# Designing an antibody Fv against RelE

The target is the addiction module toxin RelE: MKYKIKFKKSVIRDLRKITKPEVEKLLKQITQNLPSETKRCPKLKDRFKGLRKYRIGNYRIIFVLLENTVLITRISHRKDIYKKL

The starting Fv, with VH and VL each numbered sequentially: VH: DVQLQESGPSLVKPSQTLSLTCSVTGDSVTNGDWSWIRKFPGNRLEYMGYVNENGGTAYNPSLKSRISITRDTSKNQYYLDLNSVTTEDTATYYCANEYLDYWGQGTLVTVSA VL: DIVLTQSPATLSVTPGNSVSLSCRASQSVLFMLHWYQQKSHESPRLLIKYIFQRESGIPSRFRGRGRGTRFRLSINSVETEDFGMYFCQQSFEDPPTFGGGTKLEIK

The two are predicted to dock like this:
């Protein structure tokens, strides 16, 4: 089954912190690869039920699976791990 | 499947408040943002604003002193109030979800003396 | 506000021929550019999100392309049900804005 990709508004804010060429690379990998890898991506803790993460280089892509949709909720750099939720 | 339906008066007099209701089925108004959009004669579309999952709002600056969007989570409805209308507010009004992939059927509101 | 300029305003085509509709943004909207169809007496129908992602049930003859400020919607081998209004819309910057539309009509 092929998933559609959607982005929450929070992602727009996240992407503004990233250079345009790097955003284009991330979006290419998200759209090409993530739909086929959805259920293989690890889940976050139970209090974030339904959220999963997908790693691209130094970035984490946080998403939730809905019916036919991969809903991207956050894109964060790995070094921002020290900044809590 | 998400469905949205607008309801309210089709005729409003100048200087009055235009009030519309959007009834949502198949999703909760507490999930994400819920939008109002209008289409003027001549096919110009204008995004008016939204109410978010916590009841917070954001409005188009062109309308900010006149517009109010609210919700009633127990009825799964959200509302548009547009104050001090003029004939330039004559338009078809749509409600829509956050991603603008589900729209109501639209309701024509005419502002006329 | 980000202004989206669509051209042409009206496009007359014989069914079976192909067309291309233009949308230009006043500043970059990255990939946050979407296309809608609206037929008479209907609500807008989302065709394509994020430049090229066709919505469920949208025929493959509809294709989006573009980048940054310049975008196109192509319709290969136009069918009679394709006639109507087409709008582009950006969601990169608040408020979201729409183009002025292109009317696709039978020649």

All structures and effects on binding here are computational predictions, not measurements.

1. Relative to the starting baseline, VL p.Phe92Leu/p.Glu93Leu/p.Asp94Ser probably binds far worse. In CDR-L3, Phe92 lies against RelE Ile12 and hydrogen-bonds through its backbone to Arg16, while Glu93 and Asp94 only graze RelE Arg16 and Lys9. The variant has no reliable pose. Losing an aromatic ring and acidic groups beside a basic helix could both hurt, but the effects cannot be separated.

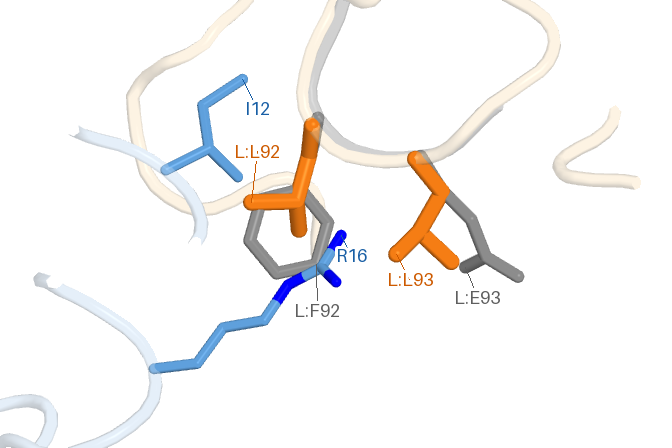
VL p.Phe92Leu/p.Glu93Leu overlaid on the baseline pose near RelE Ile12 and Arg16, with old side chains gray, new ones orange and target residues blue. Dashes in these pictures mark polar contacts in a single prediction; the text follows the consensus of the predictions, so the two can differ.

2. The VH p.Glu98Gln variant's predicted affinity falls sharply. Glu98, in CDR-H3, forms a salt bridge with Lys8 in a RelE loop. Glutamine has nearly the same shape but no charge, and the complex can no longer be modelled with confidence, which suggests that the charge matters here.

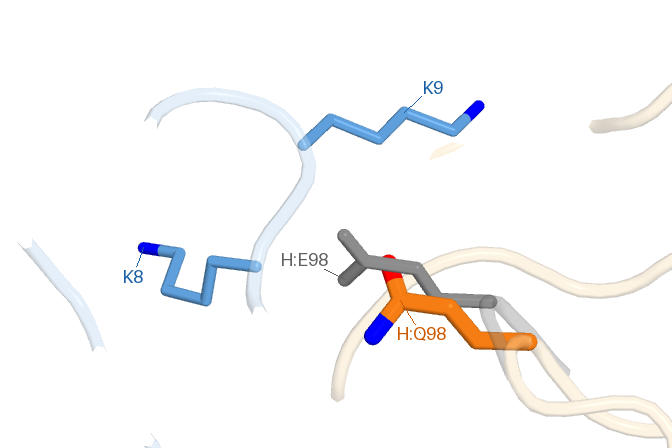
VH p.Glu98Gln with RelE Lys8 and Lys9.

3. If VL p.Phe31Ile/p.Glu55Pro goes ahead, the baseline is expected to remain the better binder. Phe31 of CDR-L1 sits on a hydrophobic patch made by RelE Phe7, Leu15 and Leu27, and Glu55 of CDR-L2 pairs with RelE Lys4. The new pose is uncertain. A β-branched side chain may fit the patch poorly, while proline removes the salt bridge and constrains the backbone; either could be responsible.

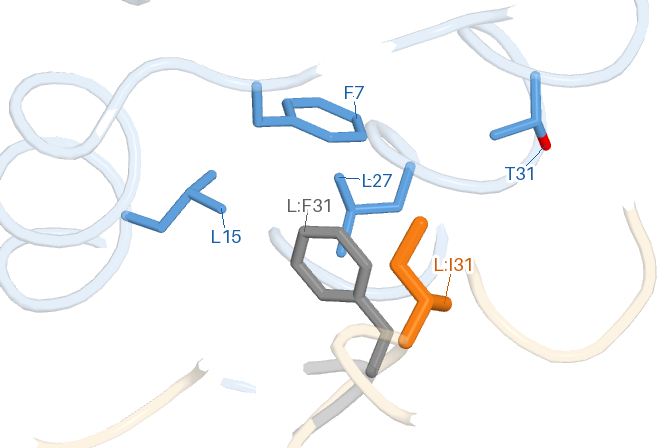
VL p.Phe31Ile with RelE Phe7, Leu15, Leu27 and Thr31.

4. Against the baseline, VH p.Glu98Met with VL p.Phe92Tyr/p.Glu93Asp probably binds much more weakly, and no dependable pose emerges. Methionine cannot form the salt bridge to RelE Lys8. In VL, the ring on RelE Ile12 gains a hydroxyl and the acid near Arg16 is shortened. Given candidate 2, the lost VH charge could be explanation enough.

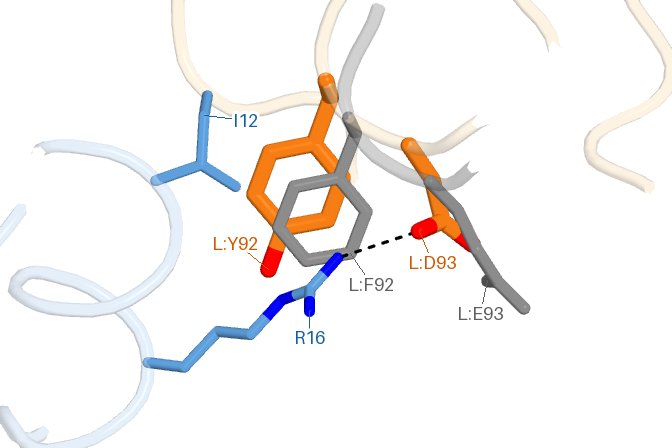
VL p.Phe92Tyr/p.Glu93Asp with RelE Ile12 and Arg16.

5. For VH p.Tyr50Leu with VL p.Leu30Met, computed affinity drops steeply. VH Tyr50, in CDR-H2, only brushes RelE Lys9, while VL Leu30, in CDR-L1, rests against RelE Lys20. Both replacements are hydrophobic and neither alters a charge. With no credible pose for the variant, these modest contacts do not explain so large a loss.

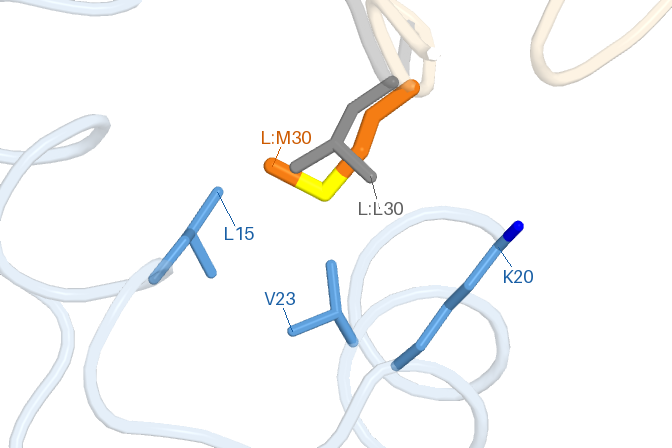
VL p.Leu30Met with RelE Leu15, Lys20 and Val23.

6. Should VL p.Gln53Asp be adopted, the baseline is predicted to be by far the stronger binder. Gln53, in CDR-L2, lies along a RelE strand at Lys4 and Ile5 and hydrogen-bonds to the Ile5 backbone. The variant cannot be placed reliably. An acid might seem attractive beside a lysine, but aspartate is shorter and cannot donate a hydrogen bond, so it probably fails to engage that backbone.

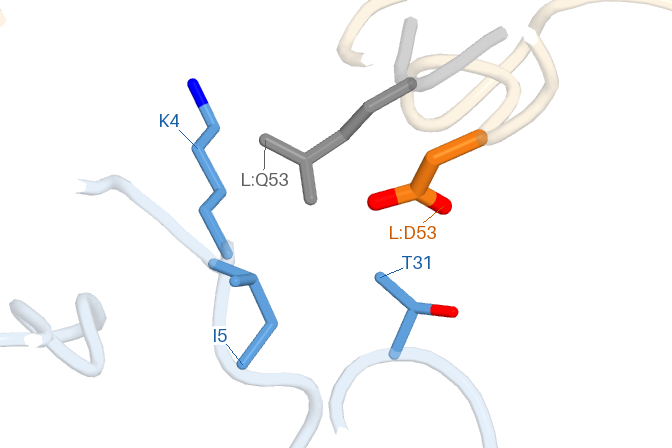
VL p.Gln53Asp with RelE Lys4, Ile5 and Thr31.

7. Compared with the baseline, VL p.Phe52Leu/p.Gln53Leu/p.Ser56Leu probably binds far worse. These CDR-L2 mutations remove the ring resting on RelE Thr31, the amide bonded to the Ile5 backbone and a small polar group near Lys4. The pose is unresolved. Leucine offers a strand no side-chain hydrogen bonds, a plausible cost, although no single mutation can be blamed.

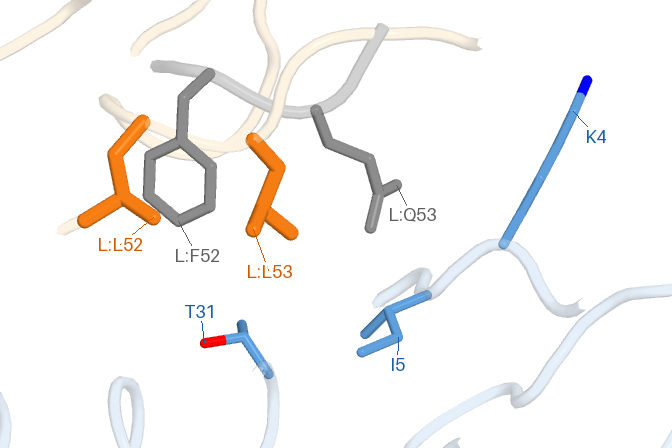
VL p.Phe52Leu/p.Gln53Leu with RelE Lys4, Ile5 and Thr31.

8. The VL p.Phe31Tyr variant's modelled affinity decreases, and its pose is uncertain. The only addition is a hydroxyl on the ring that meets RelE Phe7, Leu15 and Leu27. I infer that this greasy patch either lacks room for it or offers no partner to repay its loss of water.

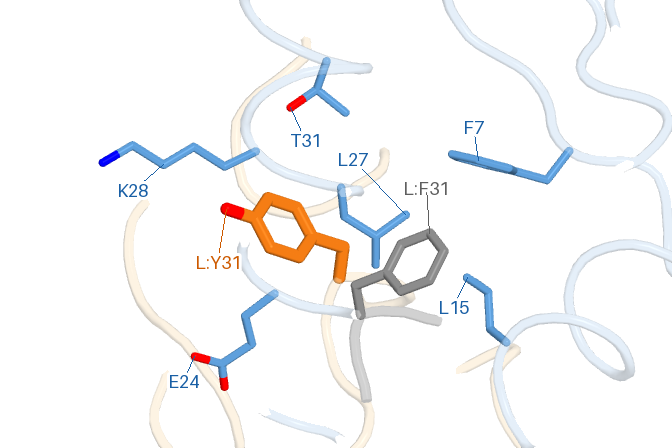
VL p.Phe31Tyr with RelE Phe7, Leu15, Glu24, Leu27, Lys28 and Thr31.

9. If VH p.Tyr99Glu and VL p.Tyr50Ile go in together, the baseline is expected to bind much better than the variant. VH Tyr99, in CDR-H3, packs against RelE Lys6 and Leu71. VL Tyr50, in CDR-L2, covers RelE Lys6 and Phe7 and hydrogen-bonds to the Phe7 backbone. No convincing pose remains, perhaps because the aromatic faces flanking the aliphatic stem of Lys6 are both gone.

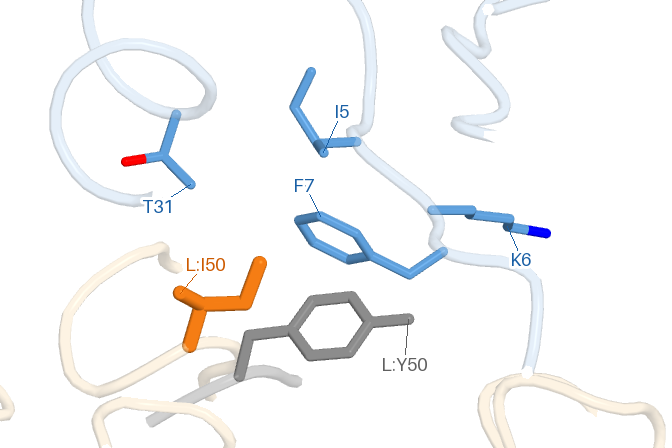
VL p.Tyr50Ile with RelE Ile5, Lys6, Phe7 and Thr31.

10. Relative to the baseline, VH p.Leu100Phe with VL p.Gln53Glu probably binds far more weakly, without a trustworthy pose. VH Leu100 has no consistent contact with RelE, so any effect there may be indirect. At VL 53, glutamate keeps glutamine's length but loses its hydrogen-bond donor. That fits a need for the amide at RelE Ile5, though the accompanying mutation prevents a clean test.

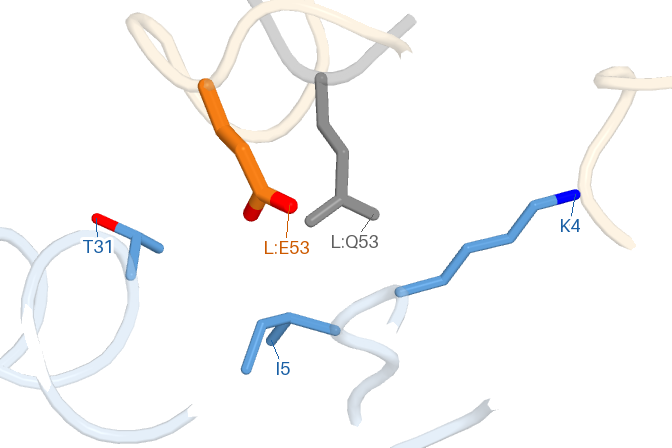
VL p.Gln53Glu with RelE Lys4, Ile5 and Thr31.

11. With VH p.Gly32Arg and VL p.Tyr50Phe/p.Ser56Leu, predicted affinity is greatly reduced and the pose is indeterminate. VH Gly32, in CDR-H1, makes no lasting target contact, but arginine adds bulk and positive charge against a lysine-rich surface. VL Phe50 lacks the hydroxyl that presumably bonds to the RelE Phe7 backbone, and VL Leu56 puts a nonpolar group near Lys4. Any of these could contribute.

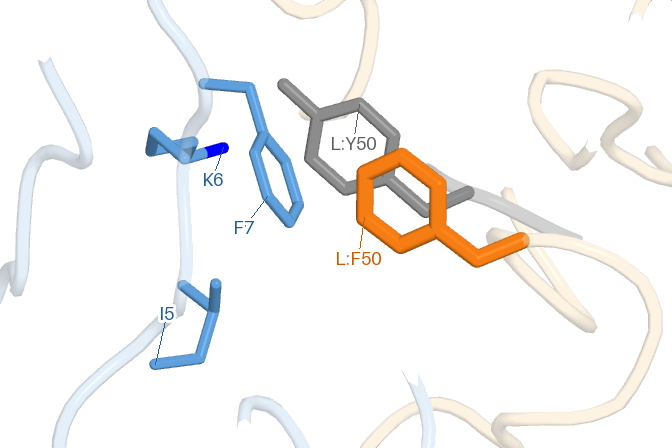
VL p.Tyr50Phe with RelE Ile5, Lys6 and Phe7.

12. If VL p.Ser91Leu goes ahead, the baseline will be the far better binder by prediction. Ser91, in CDR-L3, makes only glancing contact with RelE Ile12. Leucine might be expected to extend that hydrophobic contact, yet the complex loses any well-defined pose. The contacts do not say why; its branched shape may disturb the loop.

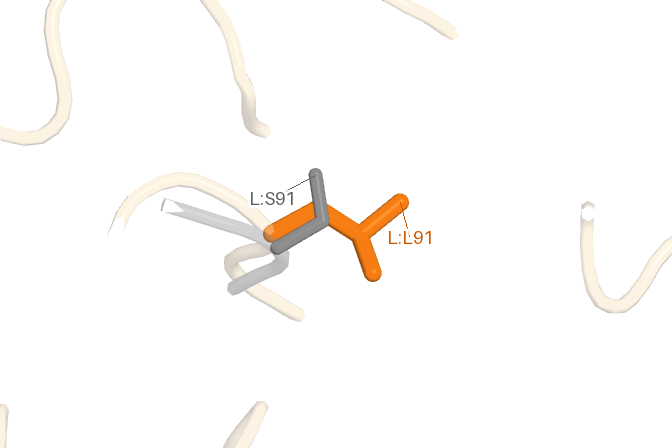
VL p.Ser91Leu, with no RelE residue close enough to draw.

13. Set beside the baseline, VL p.Ser91Glu probably binds about the same. Glu91 packs against RelE Ile12, so size alone does not explain the leucine result. Elsewhere, VH Tyr50 gains a hydrogen bond to RelE Arg13, and VH Glu98 gains one to the Lys9 backbone. Lost are the salt bridges from VH Asp33 to RelE Lys9 and VH Glu98 to Lys8, and the packing of VL Phe31 on Leu15. These changes appear to cancel, and the starting design remains the baseline.

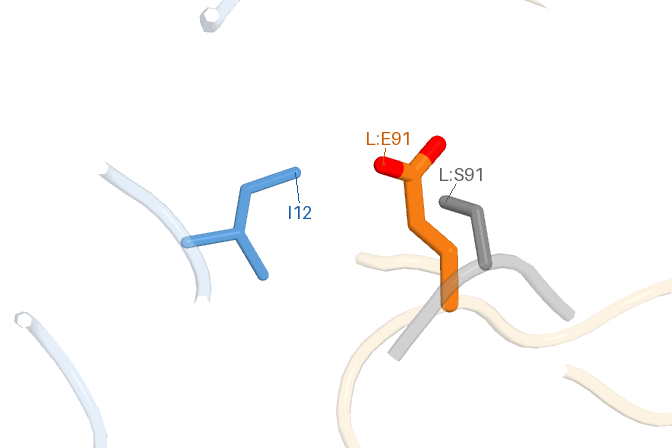
VL p.Ser91Glu with RelE Ile12.

14. Predicted affinity increases for VH p.Tyr99Phe with VL p.Phe92Trp. VH Phe99 still packs on RelE Lys6 and Leu71, so the hydroxyl seems dispensable. VL Trp92 keeps the Ile12 contact and the backbone hydrogen bond to Arg16, and now also lies against Leu15 and Arg16. The indole's broader coverage of the helix is the likelier source of the gain, but neither mutation is tested alone. Both enter the baseline.

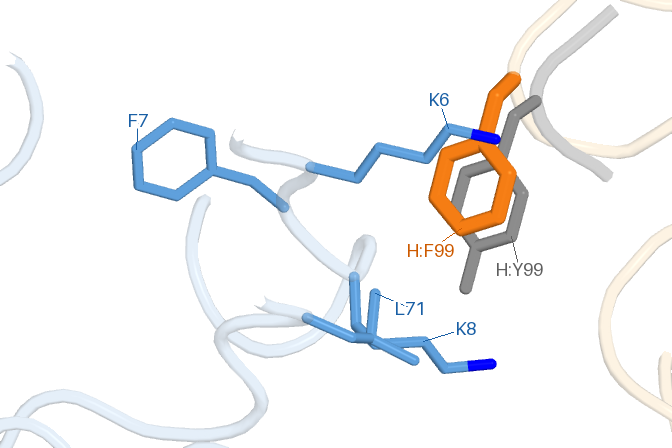
VH p.Tyr99Phe with RelE Lys6, Phe7, Lys8 and Leu71.

15. If VL p.Phe31Leu is introduced, the new baseline is expected to be outperformed. In this background Phe31 packs only on RelE Leu27, and leucine preserves that contact. Meanwhile VL Met32 reaches Leu27, the VL Ser28 backbone hydrogen-bonds to RelE Lys20, and VL Asp94 forms a salt bridge with Lys9. A smaller nonpolar side chain without isoleucine's β-branch may let CDR-L1 settle more closely. The mutation is carried forward.

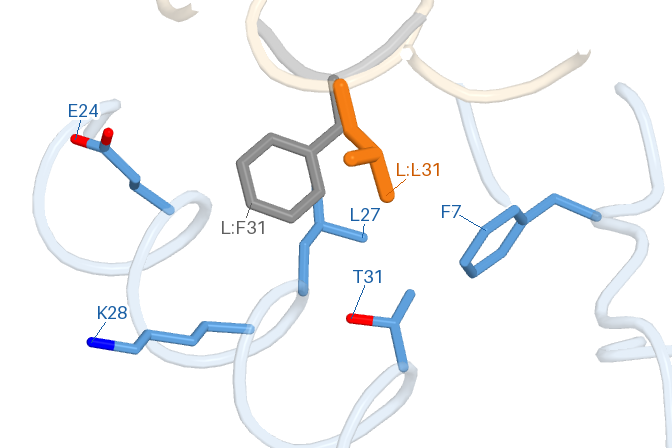
VL p.Phe31Leu with RelE Phe7, Glu24, Leu27, Lys28 and Thr31.

16. Relative to this baseline, VL p.Tyr50Lys probably binds far worse and has no secure pose. It removes the ring over RelE Lys6 and Phe7, along with the hydrogen bond to the Phe7 backbone, and sets a positive charge beside Lys6. Taken with the isoleucine and phenylalanine candidates, this suggests that the site needs both ring and hydroxyl, although only lysine is tested alone. Tyrosine stays.

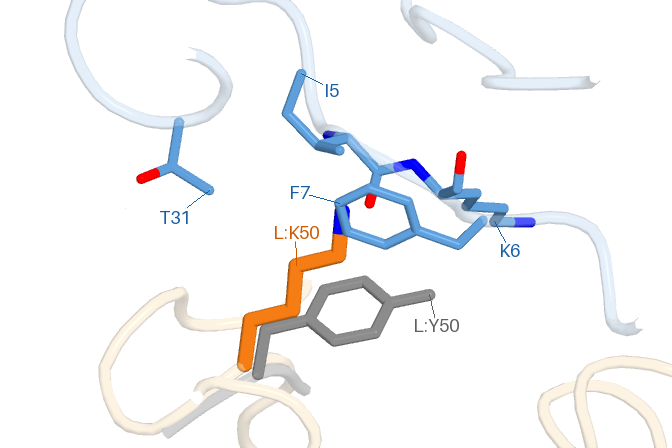
VL p.Tyr50Lys overlaid on the baseline pose near RelE Ile5, Lys6, Phe7 and Thr31.

17. The VH p.Tyr50Ser/p.Asn52Asp/p.Ala58Leu variant's computed affinity rises. In the baseline, VH Tyr50 packs on RelE Lys9; serine only skims it, as does the new Leu58. Asp52, like the asparagine before it, has no steady contact. VH Asp33, however, regains its salt bridge to Lys9. A more open, more acidic CDR-H2 may let that lysine reach the aspartate, but the credit cannot be divided. All three mutations are kept.

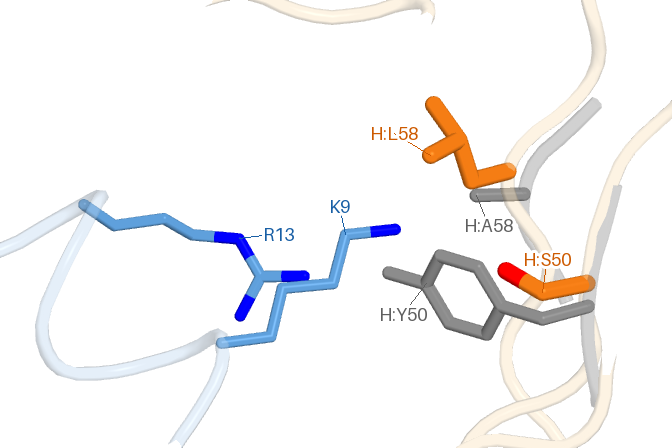
VH p.Tyr50Ser/p.Ala58Leu with RelE Lys9 and Arg13.

Candidate 17 is the best design overall, with a confidently modelled interface and far better predicted binding than the start. It carries VH p.Tyr50Ser/p.Asn52Asp/p.Ala58Leu/p.Tyr99Phe and VL p.Phe31Leu/p.Phe92Trp.

Its sequence is: VH: DVQLQESGPSLVKPSQTLSLTCSVTGDSVTNGDWSWIRKFPGNRLEYMGSVDENGGTLYNPSLKSRISITRDTSKNQYYLDLNSVTTEDTATYYCANEFLDYWGQGTLVTVSA VL: DIVLTQSPATLSVTPGNSVSLSCRASQSVLLMLHWYQQKSHESPRLLIKYIFQRESGIPSRFRGRGRGTRFRLSINSVETEDFGMYFCQQSWEDPPTFGGGTKLEIK

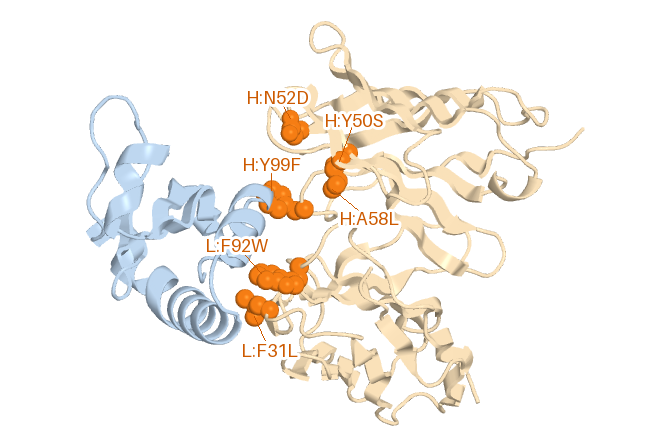
The final complex, with RelE pale blue, the Fv pale orange and side chains that differ from the start as orange spheres.

The predictions favor a binder that meets RelE's basic residues with acids. In the final model, VH Asp33 pairs with RelE Lys9, VH Glu53 and Glu98 with Lys8, VH Asp101 with Lys6, and VL Asp94 with Arg16. The VL framework residue Arg67 supplies the opposite pairing, with RelE Glu24. Of these, the acid at VH 98 has the most direct support.

Along the strand, they favor side chains that can hydrogen-bond to the target backbone: tyrosine at VL 50 for RelE Phe7 and glutamine at VL 53 for Ile5. An aromatic ring at VH 99 covers Lys6 and Leu71 without needing a hydroxyl.

On the hydrophobic face, the favored arrangement has leucine at VL 31 and methionine at VL 32 against RelE Phe7 and Leu27, with leucine at VL 30 on Lys20 and Val23. A broad tryptophan at VL 92 spans Ile12, Leu15, Arg16 and Lys20.

The predictions argue against neutralizing VH Glu98, replacing VL Tyr50 or Gln53, and putting tyrosine at VL 31 or leucine at VL 91. Even on this basic target, an added acid is unlikely to help where it displaces a hydrogen bond to the backbone.